Designing an antibody against ribosomal protein uL22

The surface this antibody covers on uL22, a protein of the bacterial large ribosomal subunit, is made of short helices and the loops between them. It mixes exposed hydrophobic side chains with charged ones, many of them lysines.

Target sequence: MTKADVYAKHNMARISPKKMGIVMDVVRKMPLTQAKVTLSFDKSKAARMLLKVLKSAQSNATNNNNFKAENLYISELFVNGAKMYKLGRPGSKGRFSPILKRNSHITVGLKNIEVKKENVKKEVIE

Starting Fv, heavy and light variable domains: VH: EVQLVESGGGLVQPGGSLRLSCAASGFSSRYLAMSWVRQAPGKGLEWVSVIGLLGDTDYADSVKGRFTISRHNSKNTLYLQMNSLRAEDTAVYYCARYIYPNYVWGQGTTVTVSS VL: DIVMTQSPSFLSASVGDRVTITCRASQGDDDMYVAWYQQKPGKAPKLLIYADGYRSSGVPSRFSGSGSGTEFTLTISSLQPEDFATYYCQQVSSNGQYTFGQGTKLEIK

This is the structural model for those sequences.
Amino acid sequence: MTKADVYAKHNMARISPKKMGIVMDVVRKMPLTQAKVTLSFDKSKAARMLLKVLKSAQSNATNNNNFKAENLYISELFVNGAKMYKLGRPGSKGRFSPILKRNSHITVGLKNIEVKKENVKKEVIE
Amino acid sequence: EVQLVESGGGLVQPGGSLRLSCAASGFSSRYLAMSWVRQAPGKGLEWVSVIGLLGDTDYADSVKGRFTISRHNSKNTLYLQMNSLRAEDTAVYYCARYIYPNYVWGQGTTVTVSS
Amino acid sequence: DIVMTQSPSFLSASVGDRVTITCRASQGDDDMYVAWYQQKPGKAPKLLIYADGYRSSGVPSRFSGSGSGTEFTLTISSLQPEDFATYYCQQVSSNGQYTFGQGTKLEIK
Repeated sequence: MTKADVYAKHNMARISPKKMGIVMDVVRKMPLTQAKVTLSFDKSKAARMLLKVLKSAQSNATNNNNFKAENLYISELFVNGAKMYKLGRPGSKGRFSPILKRNSHITVGLKNIEVKKENVKKEVIE
Repeated sequence: EVQLVESGGGLVQPGGSLRLSCAASGFSSRYLAMSWVRQAPGKGLEWVSVIGLLGDTDYADSVKGRFTISRHNSKNTLYLQMNSLRAEDTAVYYCARYIYPNYVWGQGTTVTVSS
Repeated sequence: DIVMTQSPSFLSASVGDRVTITCRASQGDDDMYVAWYQQKPGKAPKLLIYADGYRSSGVPSRFSGSGSGTEFTLTISSLQPEDFATYYCQQVSSNGQYTFGQGTKLEIK
């Protein structure tokens, strides 16, 4: 929160934190447009979910902060474990055969790249 | 920079089998999905199959049940097992993947299904 | 499957012309992304444009993409001799397969 200019979250995503973490590692610290292209070509459910959260963060940045998408990069990605849902059937001598469904809380942070790199062209004039 | 090289194409009879390979070099663990795309002679591109970073797969309806995509991560190699081949499977088969900042294609390997 | 239909299938144009190629999806959804590829004879395809008009590395600025819903366009603002090729759209959807359009062959008059 303290490091990014814009955040988006997706709570109770139906994906394991381990799977999401693997996908996040691929795009961590990328420029936003590159991350979106990278994720869109992956078939995994985790990649599609992360792509949706990135799109939400982009909309927050462009609509609320007037940032340009080409100037945004991913500064923070983290996933936390969420409440697990257990399924079972009573009656087998008091035992359940639980079905564990892992859920995740996904957080994305974007930063705006400063315009200092435009000064390189002005230095060449000098 | 990444280069993709397909191999394993050839002439095969209808009903036969063939296994295509796609070797990648000079790449990092940043790669996500890997795909097979085919192009019949004089025809357009047809997506065949994909395998994602986490192993998720999908197939075009025309090949479901006959083709199997797989990979060997330690060898950086993509495979396409093609069974019950038909004349309409005749094509150049490309492997492709997005490798920042480019979408990389191999040179293609030719499969001909003919009696 | 989502069917991608390109128009025109064939186009003849002169150097300097503005060219527009259209790709229409049989179904639309909010998660659909479209990629545009250029393929020259005897060569593998090359990605030009993806999604929100992202231009692949090394692709000239005369190429642009736009569209939403079920209709997507590739525009070449000033046609150059090296631009004659076959162009394909490809839909990339979270709910679908990665189908290509049938292609548009662009020839120089």

All structures and binding effects described here are computed, and none has been measured. Residues are numbered sequentially along each chain, not by an antibody numbering scheme. Antibody residues are labelled heavy or light; all others belong to the target. Each design is built on the current lead, initially the starting Fv, and compared with it.

Design 1. Heavy R30K + heavy D58G leaves predicted affinity about the same. In CDR-H1, the arginine rests against target V26, while the lysine finds no steady partner. In CDR-H2, glycine gives up the aspartate's salt bridge to K43. Both contacts appear dispensable here, and the lead is unchanged.

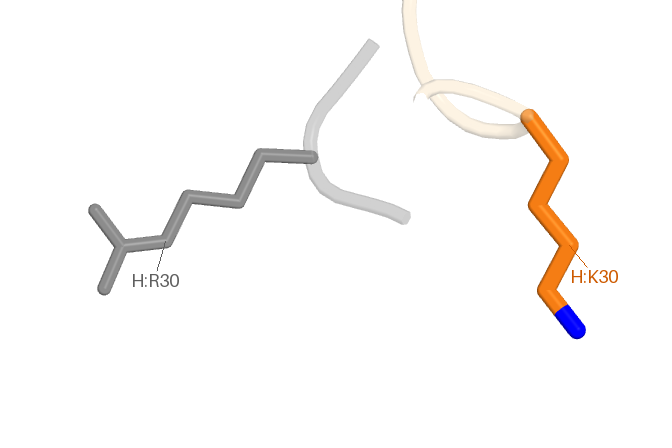
Heavy R30K, with no target residue near enough to draw; close-ups show old side chains in gray, new ones in orange and target residues in blue. In every panel, a dashed line is a polar contact in that particular model; the discussion ignores those that don't recur across predictions.

Design 2. With heavy G52R + heavy L53Y, both in CDR-H2, the modelled interface deteriorates sharply. Arginine reaches F41, D42 and K43 from a position where glycine hardly meets the target. Tyrosine keeps the leucine's contact with V26 but loses I22, V23 and a backbone hydrogen bond to D42. The antibody shifts, which suggests that the added bulk does not fit. Neither mutation is kept.

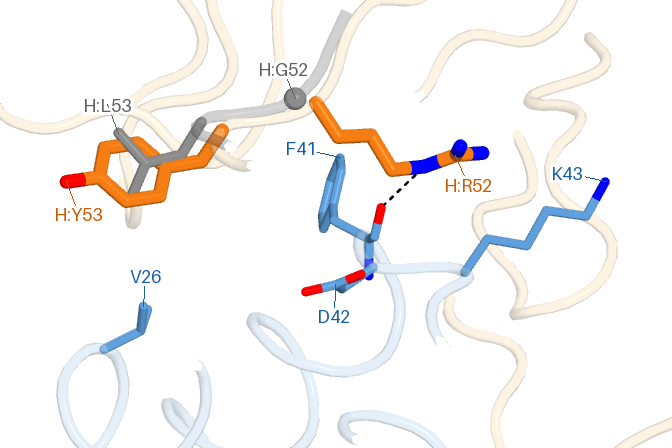
Heavy G52R and L53Y with target V26, F41, D42 and K43.

Design 3. Heavy R30N + light S93D makes no appreciable difference to predicted affinity. Asparagine loses the V26 contact, as lysine did, and the CDR-L3 aspartate makes no steady contact where serine only grazes R48. Both positions seem peripheral, and the lead stands.

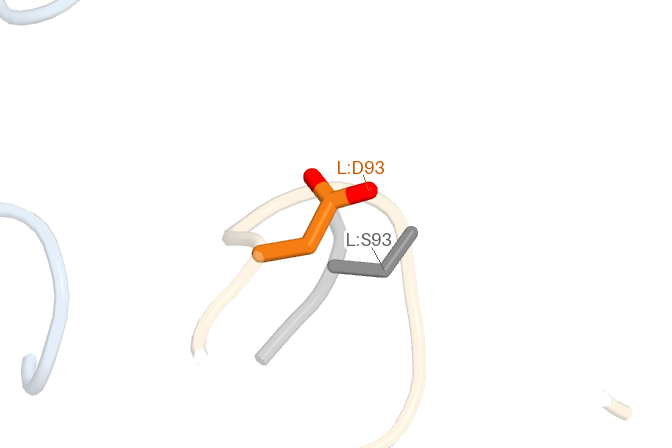
Light S93D, with no target residue close enough to be shown.

Design 4. For heavy A33N + light D31W, the modelled interface is about as good as the lead's. In CDR-H1, alanine's contacts with D42 give way to asparagine's packing and hydrogen bonding at F41. In CDR-L1, tryptophan trades a salt bridge with K52 for packing against L51 and K55. Gains and losses may cancel, and the pair is set aside.

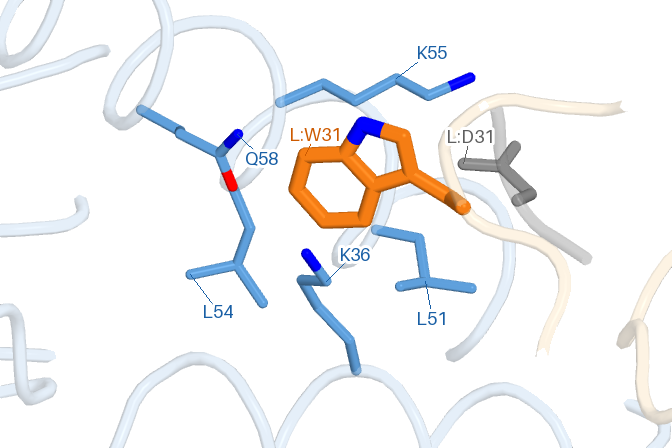
Light D31W beside target K36, L51 and K55.

Design 5. Light Y50Q + light S93K gives higher predicted affinity. At the framework position just before CDR-L2, glutamine retains the tyrosine's packing on V37 and F41 but no longer touches S40. The lysine only brushes K43. Elsewhere, light Y98 gains a hydrogen bond to the D42 backbone and light N95 meets R48, so the benefit may come from CDR-L3 settling against the target. Both mutations enter the current lead.

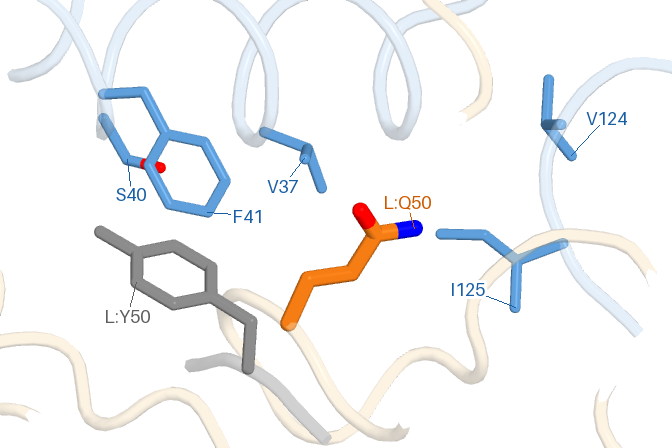
Light Y50Q near target V37, S40 and F41.

Design 6. Predicted affinity holds steady with light D30G + light R55E. Light position 30, in CDR-L1, hydrogen-bonds to K55 through its backbone, which glycine can do equally well. The CDR-L2 arginine scarcely reaches the target's C-terminal I125 and E126, so reversing its charge removes little. The lead is retained.

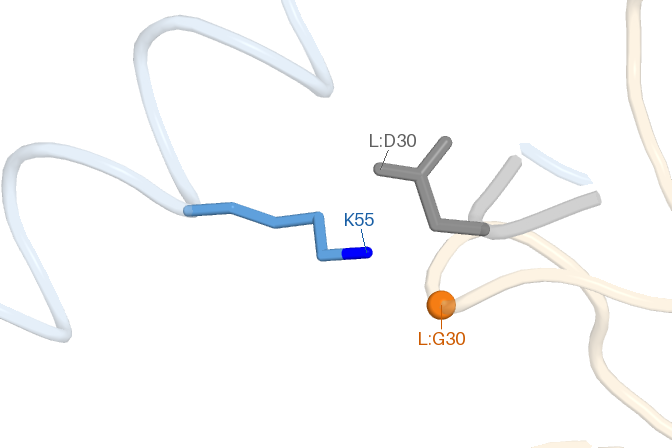
Light D30G and target K55.

Design 7. Heavy L32N + heavy G52H makes predicted affinity much lower. The polar asparagine loses the CDR-H1 leucine's packing on T38. Histidine presses against K43, the antibody moves, and heavy V50 and L53 lose their contacts with K43 and I22, respectively. Crowding at heavy position 52 is again a plausible cause, although the lost leucine may contribute. The pair is dropped.

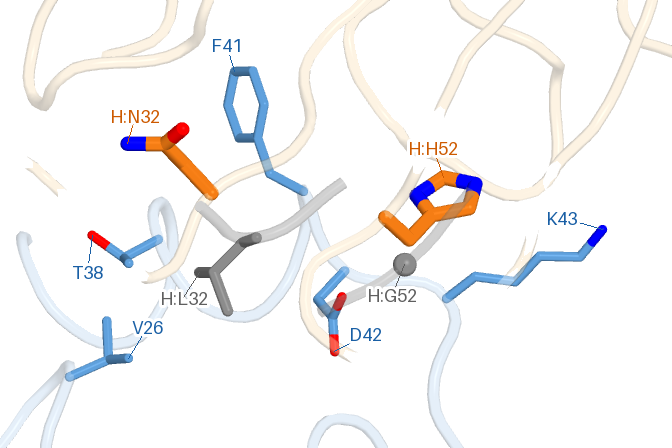
Heavy L32N and G52H among target V26, T38, F41, D42 and K43.

Design 8. Light S94G + light Y98A, both in CDR-L3, has little net effect on the modelled interface. Glycine loses serine's contacts with K43 and R48 but forms a backbone hydrogen bond with S40. Alanine touches F41 without the tyrosine's hydrogen bonds to the F41 and D42 backbone. The antibody repositions, and new CDR-L1 contacts with K36 and V37 may compensate. The lead stays.

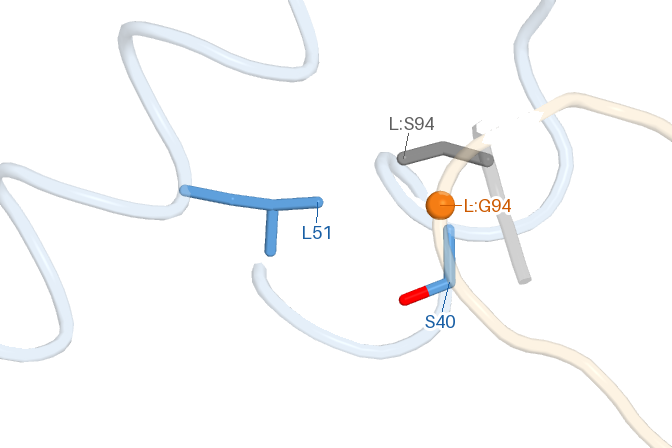
Light S94G with target S40 and L51.

Design 9. The modelled interface deteriorates markedly with heavy L54Y + heavy Y100H. The CDR-H2 leucine lies against the hydrophobic I22 and V23; tyrosine leaves both, keeping K19 and S44 and adding A46. In CDR-H3, histidine keeps the Q34 contact and adds M30. Losing the aliphatic packing is a likely cost, though the two mutations are not separated, and neither is adopted.

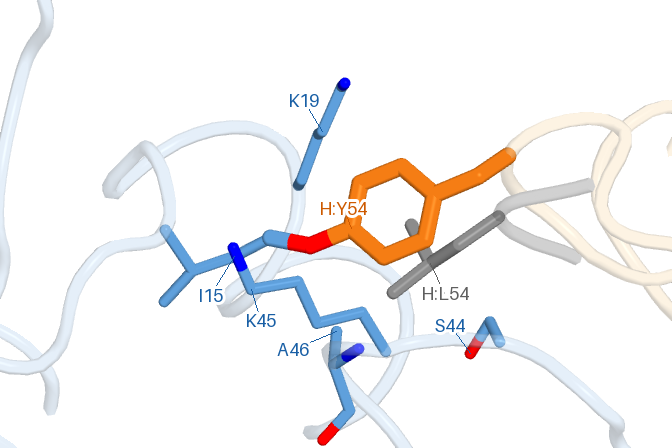
Heavy L54Y beside target K19, S44 and A46.

Design 10. Heavy D58M + heavy Y100Q lowers predicted affinity. Methionine still lies against K43 but cannot pair with its charge, and glutamine touches M30 and Q34, as histidine did. Design 1 tolerates losing this salt bridge, so that alone is an unconvincing explanation. As in design 9, light D31 loses its salt bridge to K52 and light Y98 its hydrogen bond to D42, which may matter more. The lead is unchanged.

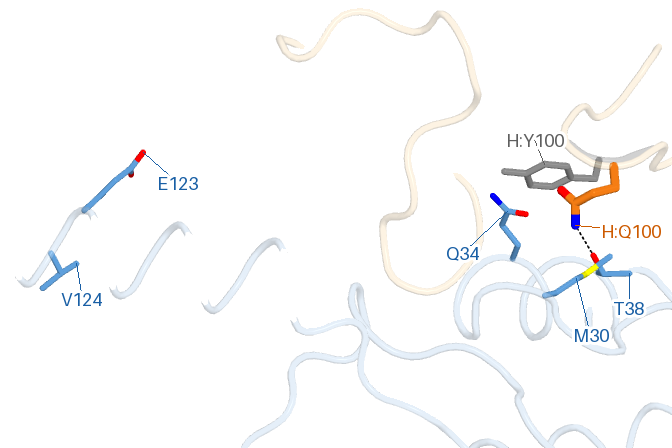
Heavy Y100Q near target M30, Q34 and T38.

Design 11. With light S94I + light N95D, the modelled interface improves. Isoleucine preserves serine's backbone hydrogen bond to K43 and extends its packing from R48 to S40, D42, A47 and L51. A branched hydrophobic side chain plausibly fills this space better. The neighbouring CDR-L3 aspartate touches R48 less than asparagine does, but places a negative charge near it and K43. Both mutations are carried forward.

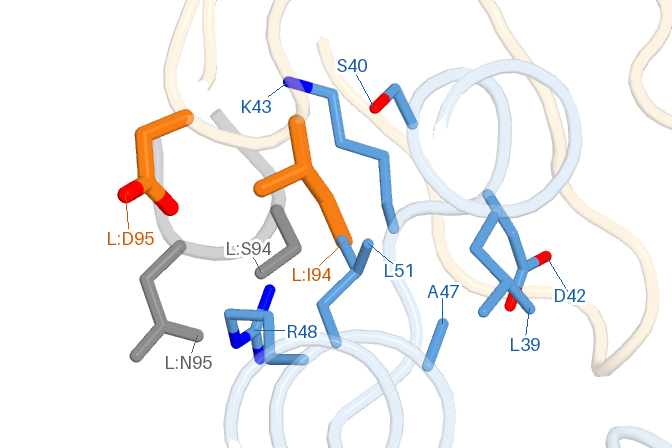
Light S94I and N95D with target S40, D42, K43, A47, R48 and L51.

Design 12. Predicted affinity is far lower for light D52Q + light V92K. In CDR-L2, glutamine loses the aspartate's contacts with Q34 and V37. Lysine still touches F41, but brings a charge against an aromatic ring on an already basic surface, probably a poor exchange for valine. The binding orientation changes, and light I94 loses D42 and A47. The current lead stands.

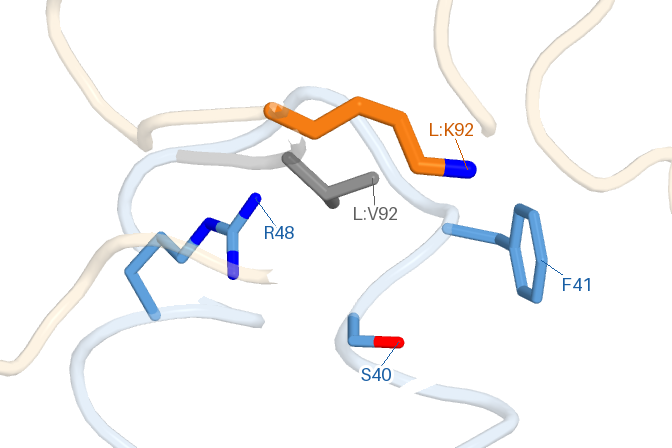
Light V92K beside target S40, F41 and R48.

Design 13. Heavy G52R + heavy D56S causes the modelled interface to deteriorate severely. In the lead, the glycine sits just off D42 and the aspartate lies against K43 and S44. The mutant cannot be placed reliably on the target, so its contacts are unknown. The result agrees with the earlier enlargements of heavy G52, and the pair is discarded.

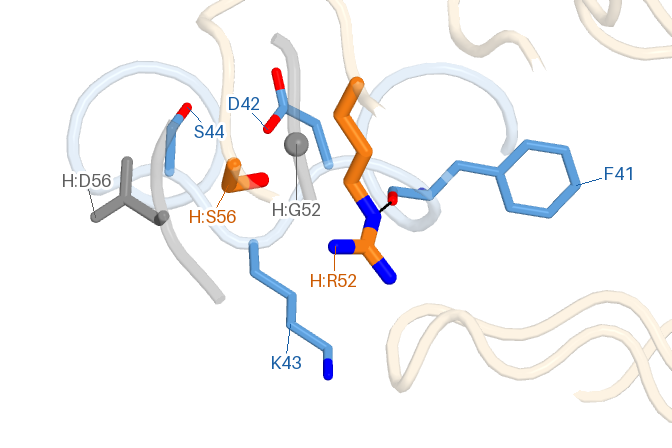
Heavy G52R and D56S with target F41, D42, K43 and S44.

Design 14. Heavy Y98F + light G96T leaves predicted affinity essentially level. Without its hydroxyl, the CDR-H3 ring loses T38 but stays on F41, suggesting that the aromatic contact is the more useful part. In CDR-L3, threonine preserves glycine's backbone hydrogen bond to K43. The lead does not change.

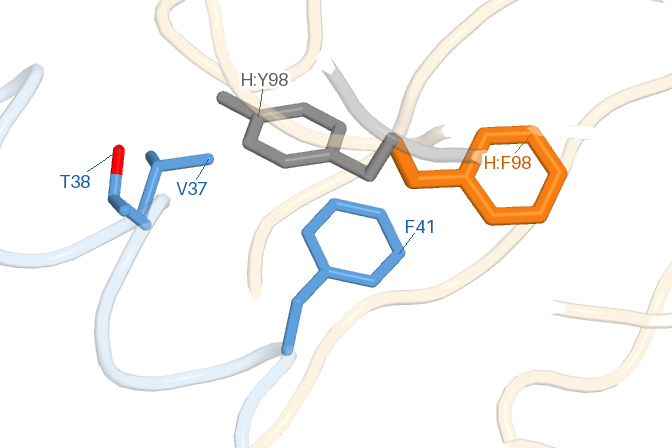
Heavy Y98F with target V37, T38 and F41.

Design 15. Predicted affinity is higher with heavy Y100P + light G96S. Proline gives up the tyrosine's packing and hydrogen bond at Q34, keeps M30 and gains T38. Its compact, nonpolar ring may suit this spot better than histidine or glutamine, and may stiffen CDR-H3. Serine keeps the backbone bond to K43, while light D95 now packs against R48. The pair becomes part of the current lead.

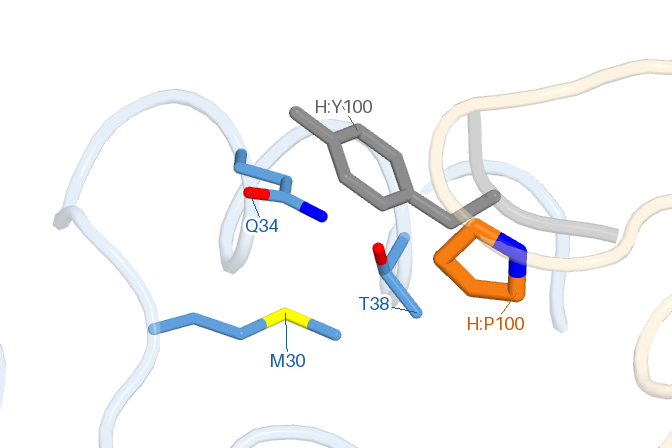
Heavy Y100P against target M30, Q34 and T38.

Design 16. On introducing heavy D56T + light Y33F, the modelled interface deteriorates. Threonine keeps K43 but loses S44. In CDR-L1, phenylalanine still touches K36 but lacks the hydroxyl to hydrogen-bond with it, and also loses V37. The antibody shifts and heavy Y98 comes away from F41, so the hydroxyl may help hold the orientation. Neither mutation is kept.

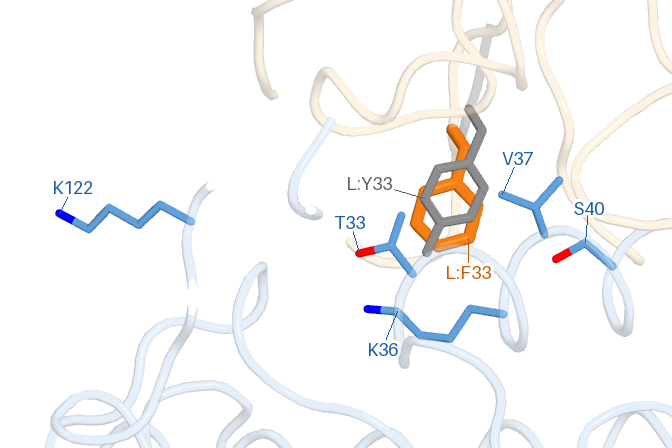
Light Y33F near target K36, V37 and S40.

Design 17. Heavy D56T + light V92I leaves predicted affinity about unchanged. Threonine here keeps both K43 and S44, and isoleucine packs on S40 and F41 as valine does, preserving the nonpolar contact. Because heavy D56T is tolerated in this pairing, light Y33F is the likelier cause of the loss in design 16. The lead is retained.

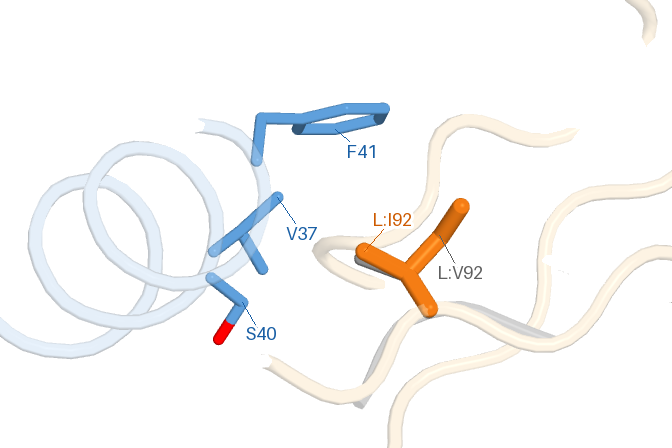
Light V92I with target V37, S40 and F41.

The best overall is design 15, with predicted affinity far higher than that of the starting Fv and a confidently modelled interface. It carries heavy Y100P and light Y50Q + S93K + S94I + N95D + G96S.

Final sequence: VH: EVQLVESGGGLVQPGGSLRLSCAASGFSSRYLAMSWVRQAPGKGLEWVSVIGLLGDTDYADSVKGRFTISRHNSKNTLYLQMNSLRAEDTAVYYCARYIPPNYVWGQGTTVTVSS VL: DIVMTQSPSFLSASVGDRVTITCRASQGDDDMYVAWYQQKPGKAPKLLIQADGYRSSGVPSRFSGSGSGTEFTLTISSLQPEDFATYYCQQVKIDSQYTFGQGTKLEIK

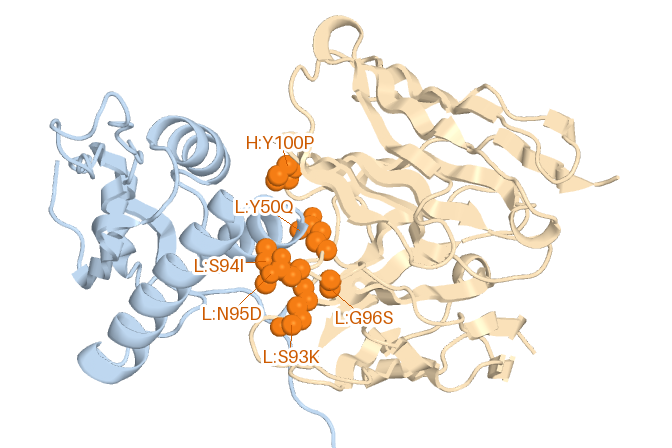
The final complex, with the target in pale blue, the antibody in pale orange and side chains that differ from the start as orange spheres.

Since every mutation is tested in a pair, the preferences of single positions are inferences. The predictions favor nonpolar packing around target F41, supplied by the aromatic heavy Y98 and Y103 and by valine or isoleucine at light 92. They favor leucines at heavy 53 and 54 against I22 and V23, proline at heavy 100 against M30 and T38, and isoleucine at light 94 against S40, R48 and L51.

Among polar contacts, the models favor the hydroxyl of light Y33 at K36. Aspartates at light 31, light 95 and heavy 58 pair with K55, R48 and K43, respectively, although individual salt bridges can be expendable. Heavy 30 and light 30 tolerate change. The predictions argue against a bulky replacement for heavy G52 beside D42 and K43, tyrosine in place of the CDR-H2 leucines, and a positive charge at light 92 against F41.